# Substitutions in an antibody Fv against sirohydrochlorin ferrochelatase

The target is sirohydrochlorin ferrochelatase from Gammaproteobacteria, its residues written without a prefix: MKSLLLVAHGSRRAESNIEIATLAARLADKASGEYDIVEHAFLELADPLIPDGIERCIAKGATSVQVIPYFLARGTHVADDIPEQVAIKQAEYPDMDIRITRYLGTSDEMVDVLLTLAR

The starting Fv, numbered sequentially along its heavy (H:) and light (L:) chains: VH: EVQLVESGGGLVQPGGSLRLSCAASGFSPSVPGYHWVRQAPGKGLEWVASIDINDGSTSYADSVKGRFTISADTSKNTAYLQMNSLRAEDTAVYYCARAVGRVLLYWGQGTLVTVSS VL: DIQMTQSPSSLSASVGDRVTITCRASQSIYRRLAWYQQKPGKAPKLLIYSALSRFSGVPSRFSGSRSGTDFTLTISSLQPEDFATYYCQQTDSYPVTFGQGTKVEIK

A model of the two together, with the target as the first chain:
């Protein structure tokens, strides 16, 4: 079973975290038939943390986990923090296929999305 | 299975030198760190040095900076701690640990260094 | 440098007891904290990383929690093999620093 894990920074503002959970649910609906499991997690400040999000995917029967960084720019979180937490989980499950995709800000569609918002 | 084997400990006089080795096997490329952590007899844990083999970056505790050098030979899956100008307070069991960043996932059994006249 | 203040320094408990060990960081480190177990004459072993996450092979009776800069390791039902010294360690920044340790002894 293939899984996606949508990862955001997390916020002390609960509404922000709900937006991420809602986005993950919408992603699950759209990905139906291609991905069996869609979860979300936070780097900091909110539950679940990234390791727990990966564990949820595994507990639901995932054989692969693709981590999608919901970040617009390559700061230390994308460059260092997310890879660190994923690497620890990969060390715990050496036979699991755990990968990090490109972060949202690098999407080829980003310019089109921005123009759509402006119109 | 992962393994870590330290070697090179022993008795040395103050001002002397030793080189510790940490031979590693079975580790994923996702675990790029080597750390040395020491424990003086009856005392707690004290971090000494680290190296990340992906970018070669190193860090040292102030107590050893300028005297100790951490290095790695990736072709041999081995890290080293060169210890110069040894002092009595360097007497400890020296543990090697494999790490992701500053999280010390797997530890060796340690090698004893005794610095005594 | 980040100081890690661990308490108590030692405790005595019986098999089956709930044991709590506390570690305080001198500044915010978020959830960047690890717990280690060390038995006499042996190397430390990682128990908990990221304040809350059990490492591979760690029994479920071990758990971590955080409130601000206060971190807690809990053993829900102490077993004979749990008599050891426990260390916290901040994973936030260099230099890496440990708490002073908590020795858990059989009453």

All structures and outcomes here are computed predictions, untested by experiment.

## 1. L:R32T

L:R32 in CDR-L1 forms salt bridges with E44 and D81. What happens when threonine replaces it?

Prediction: The variant scores far below its parent, the starting design, which stays in place. No reliable pose emerges, probably because threonine is too short to reach the acids.

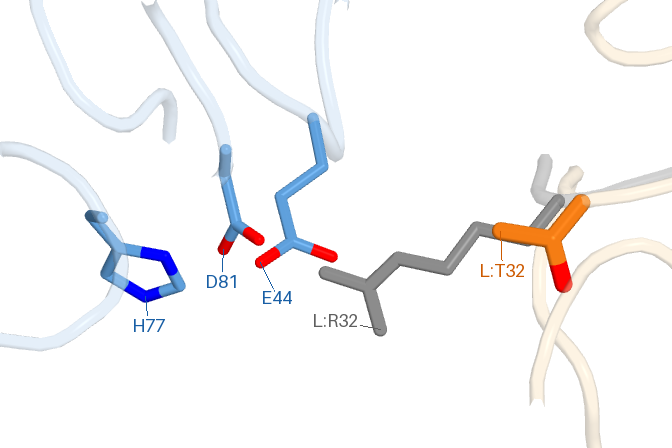
L:R32T near E44, H77 and D81, with the old side chain gray, the new one orange and target residues blue. In every panel, a dashed line is a polar contact in that particular model; only those that persist from model to model count as bonds in the text.

## 2. L:Y49D

Framework residue L:Y49 lies against P51, I88 and E92 and hydrogen-bonds to K89 and E92. Can aspartate stand in?

Prediction: The calculation strongly disfavors it and finds no convincing placement. Aspartate likely forfeits the ring's hydrophobic packing while bringing negative charge near E92.

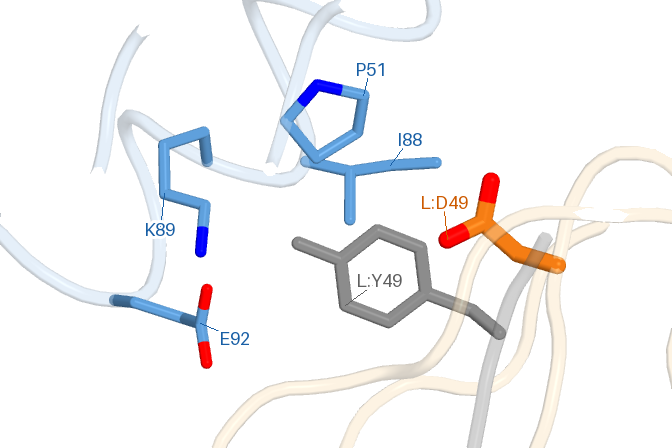
L:Y49D with P51, I88, K89 and E92.

## 3. L:F55Y

L:F55 in CDR-L2 rests on E92. What does adding a hydroxyl do?

Prediction: The variant scores level with the parent, which is kept. Tyrosine touches both I88 and E92, suggesting that either ring serves. Among other small changes, L:Y49 loses its hydrogen bond to E92.

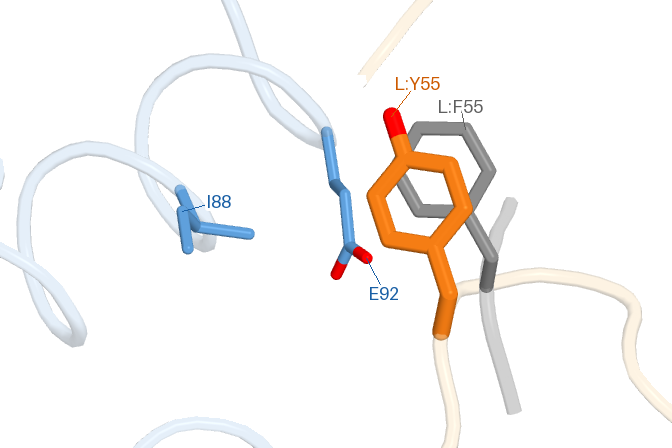
L:F55Y with I88 and E92.

## 4. L:S56V

L:S56 in CDR-L2 touches E92 and hydrogen-bonds to it through the backbone. How does valine compare?

Prediction: Predicted affinity barely moves, and serine stays. Valine preserves both interactions, as is plausible when the bond needs no serine hydroxyl.

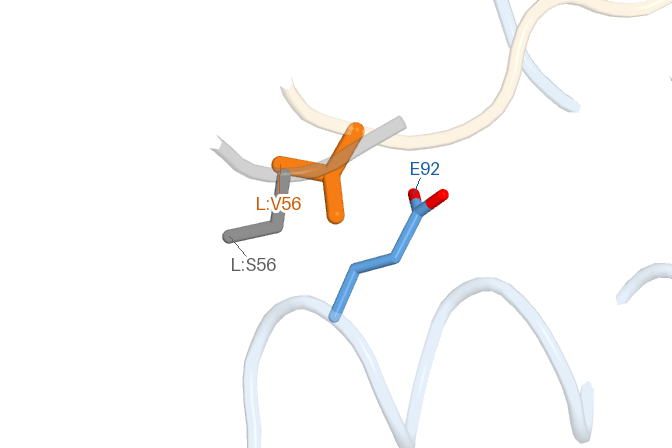
L:S56V beside E92.

## 5. L:L52H

L:L52 in CDR-L2 only grazes the target's L49. Does histidine change matters?

Prediction: The calculation is indifferent, so leucine remains. Histidine settles against L49, but this contact apparently adds little.

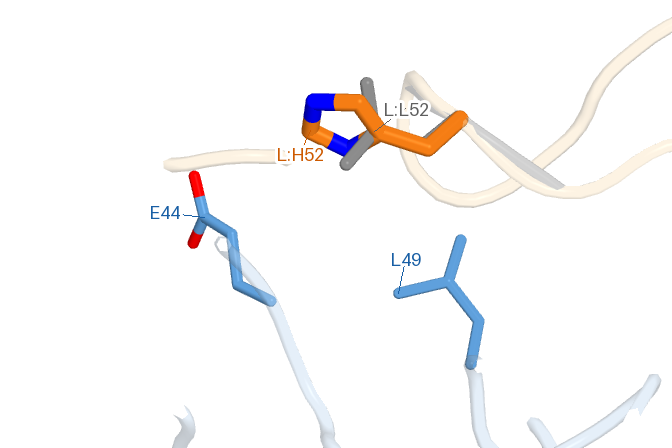
L:L52H near E44 and L49, with the old binder overlaid on the new pose.

## 6. L:R32H

What if histidine replaces L:R32, the partner of E44 and D81?

Prediction: Predicted binding is about as strong as before, and the parent is unchanged. The salt bridges give way to a hydrogen bond with D81. Set beside threonine, this suggests that reaching D81 with a hydrogen-bond donor matters more than a full positive charge.

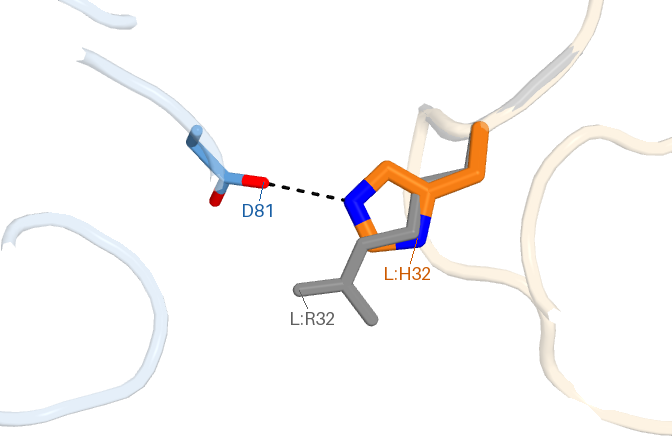
L:R32H beside D81, with the old binder overlaid on the new pose.

## 7. L:Y49M

Can methionine take over from L:Y49 against P51, I88, K89 and E92?

Prediction: Predicted binding is weaker, so tyrosine stays. The pose shifts: methionine lies on E84 and I88, while H:V100 and H:V103 lose I88 and H:R102 pairs with D80. A flexible hydrophobic chain seems only a partial replacement for the broad ring.

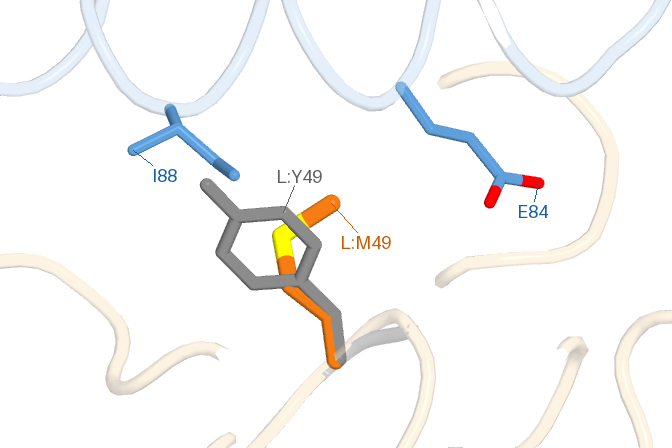
L:Y49M with E84 and I88, the old binder overlaid on the new pose.

## 8. H:L105G

H:L105 in CDR-H3 leans on I88. What follows from removing its side chain?

Prediction: Predicted affinity falls, and the substitution is dropped. Glycine makes no lasting contact with the target. It probably leaves I88 less well covered and may also loosen the loop.

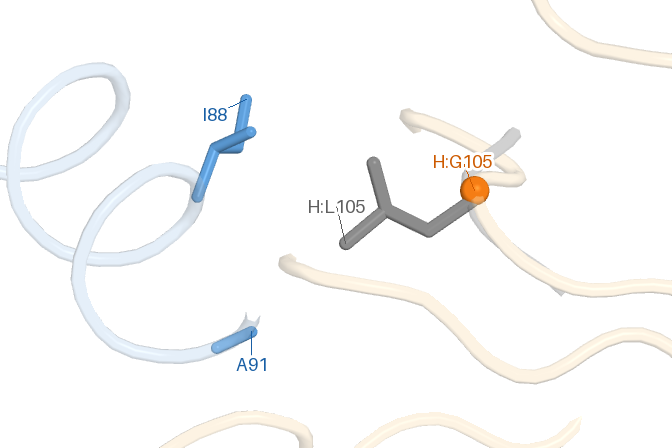
H:L105G near I88 and A91.

## 9. L:Y49E

Glutamate reaches farther than aspartate. How does it fare in place of L:Y49, which spans P51, I88, K89 and E92?

Prediction: It scores far below the parent and is discarded, with no dependable pose. Both acids fare worse than methionine, which points to a penalty for negative charge on top of the lost ring.

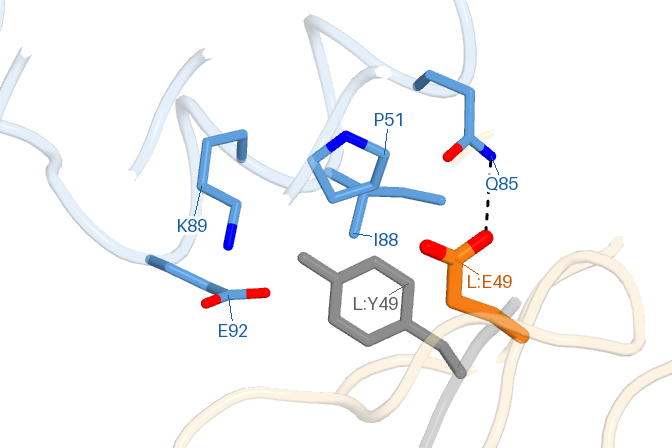
L:Y49E among P51, Q85, I88, K89 and E92.

## 10. H:G101E

H:G101 in CDR-H3 just brushes E84. What does glutamate do here?

Prediction: The substitution is computed to be highly unfavorable and is not kept. Glutamate also barely meets E84, so direct contacts do not explain the drop. Repulsion from this acidic stretch of helix, which acts at a distance, is a plausible cause.

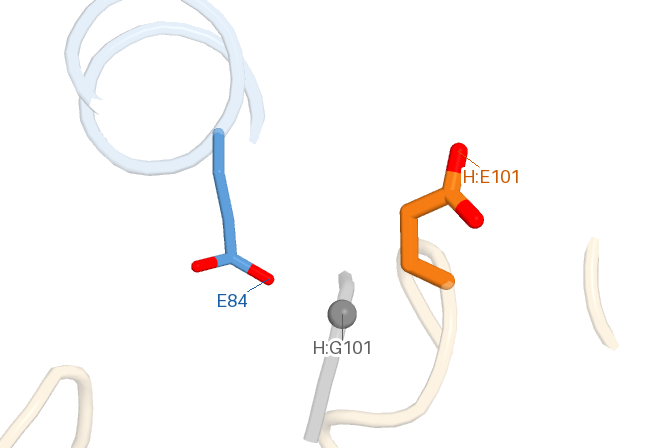
H:G101E beside E84.

## 11. H:S30T

H:S30 in CDR-H1 sits against A87 and Q90. Does an extra methyl group matter?

Prediction: The two designs score about alike, and serine is retained. Threonine keeps Q90 but loses A87, a contact that appears dispensable.

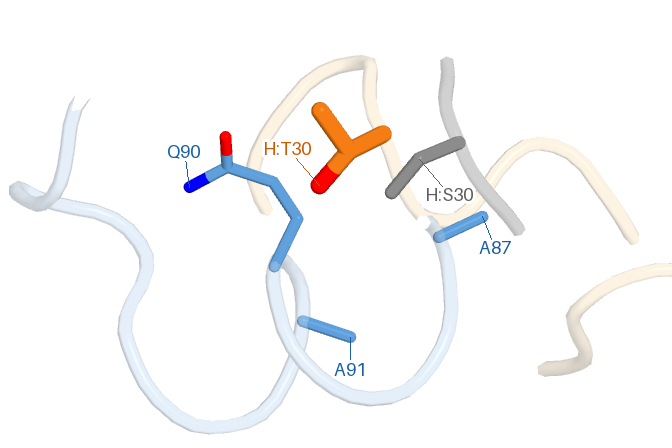
H:S30T near A87, Q90 and A91.

## 12. L:Y30F

L:Y30 in CDR-L1 contacts E44 and L45. What happens without its hydroxyl?

Prediction: The variant is favored by the calculation and becomes the parent. Phenylalanine nestles against L43, E44, H77 and D81, perhaps because a ring without a polar tip is easier to bury there. L:R31 gains a hydrogen bond to the L43 backbone, L:R32 gains one to T76, and L:S50 meets Q85. L:Y49 loses its hydrogen bond to E92, evidently an affordable loss.

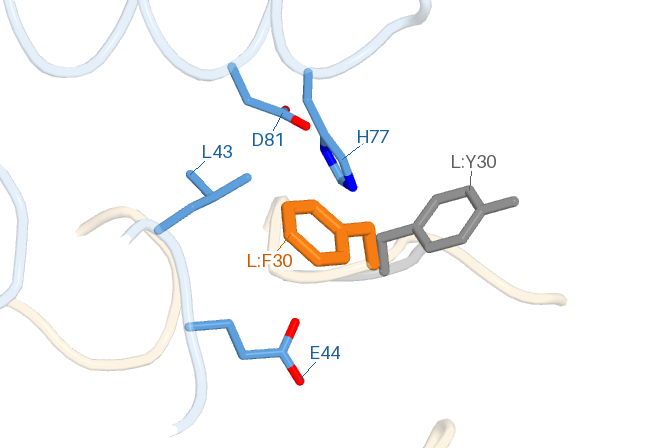
L:Y30F with L43, E44, H77 and D81, the old binder overlaid on the new pose.

## 13. H:G101R

In the parent carrying L:Y30F, H:G101 has no persistent target contact. What is the effect of arginine?

Prediction: Predicted affinity rises, and this variant is the next parent. Arginine lies along D80 and E84, forming salt bridges with both. These acids sit a helical turn apart, within reach of one long side chain. The opposite result with glutamate suggests that charge, more than size, decides the outcome.

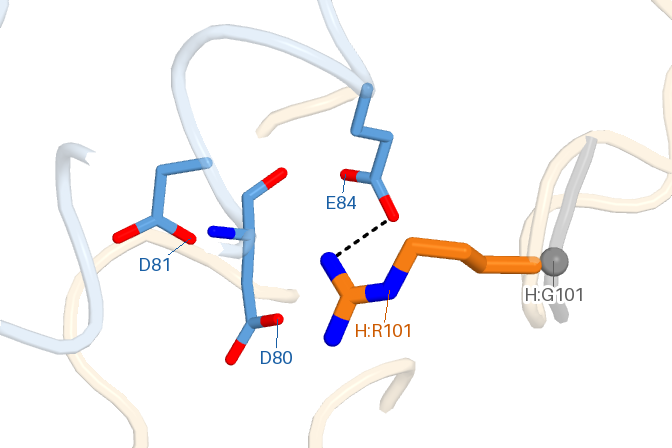
H:G101R with D80, D81 and E84.

## 14. L:R54Y

L:R54 in CDR-L2 makes no regular contact with the target. How does tyrosine fare?

Prediction: The substitution is computed to be neutral and is not adopted. Tyrosine scarcely reaches E92, so the position is probably too peripheral to matter much.

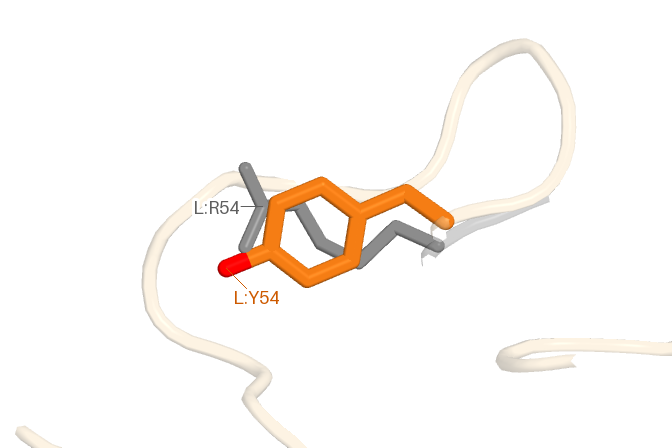
L:R54Y, with no target residue close enough to be drawn.

## 15. L:R31N

In the current parent, L:R31 in CDR-L1 touches E44 and hydrogen-bonds to the L43 backbone. What does the shorter, neutral asparagine do?

Prediction: Predicted binding is stronger, and the substitution is kept. Asparagine only skims L43, so its own contacts do not account for the gain. L:S50 now hydrogen-bonds to Q85, hinting that the smaller side chain lets its neighbors settle closer.

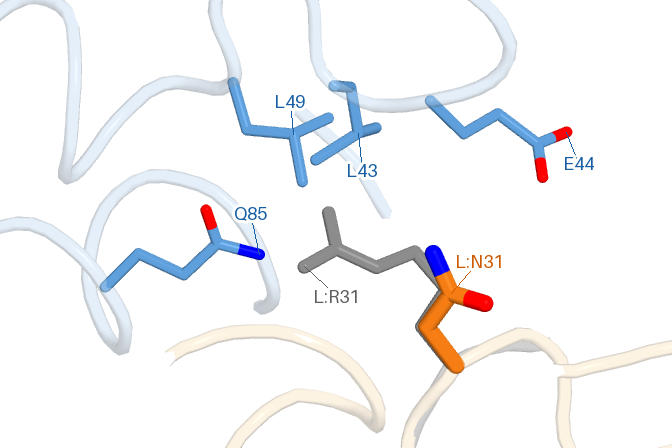
L:R31N near L43, E44, L49 and Q85.

## What the predictions favor

The best design combines L:Y30F, H:G101R and L:R31N. It scores far above the starting design, and its interface is predicted with confidence.

Its sequence: VH: EVQLVESGGGLVQPGGSLRLSCAASGFSPSVPGYHWVRQAPGKGLEWVASIDINDGSTSYADSVKGRFTISADTSKNTAYLQMNSLRAEDTAVYYCARAVRRVLLYWGQGTLVTVSS VL: DIQMTQSPSSLSASVGDRVTITCRASQSIFNRLAWYQQKPGKAPKLLIYSALSRFSGVPSRFSGSRSGTDFTLTISSLQPEDFATYYCQQTDSYPVTFGQGTKVEIK

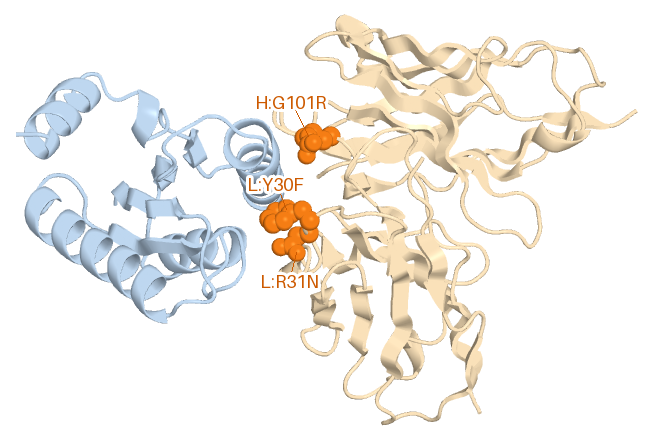
The final complex, with the target pale blue, the binder pale orange and side chains that differ from the start as orange spheres.

The predictions favor hydrophobic cover for I88, supplied by L:Y49, L:F55, H:V100, H:V103 and H:L105. Tyrosine is the best of the residues tried at L:49, where it also covers P51, and leucine is preferred to glycine at H:105.

The acidic patch calls for well-placed cations or hydrogen-bond donors. Arginine at H:101 pairs with D80 and E84, while L:32 needs a side chain that reaches D81, such as arginine or histidine. Framework L:R66 pairs with E44 in the final model. Positive charge does not help everywhere, since asparagine is favored over arginine at L:31. Next door, L:30 prefers phenylalanine to tyrosine against L43, E44, H77 and D81.

The substitutions tried at H:30, L:52, L:54, L:55 and L:56 make little computed difference. The predictions argue against acids at L:49 or H:101, methionine at L:49, a short side chain such as threonine at L:32, and stripping the side chain from H:105.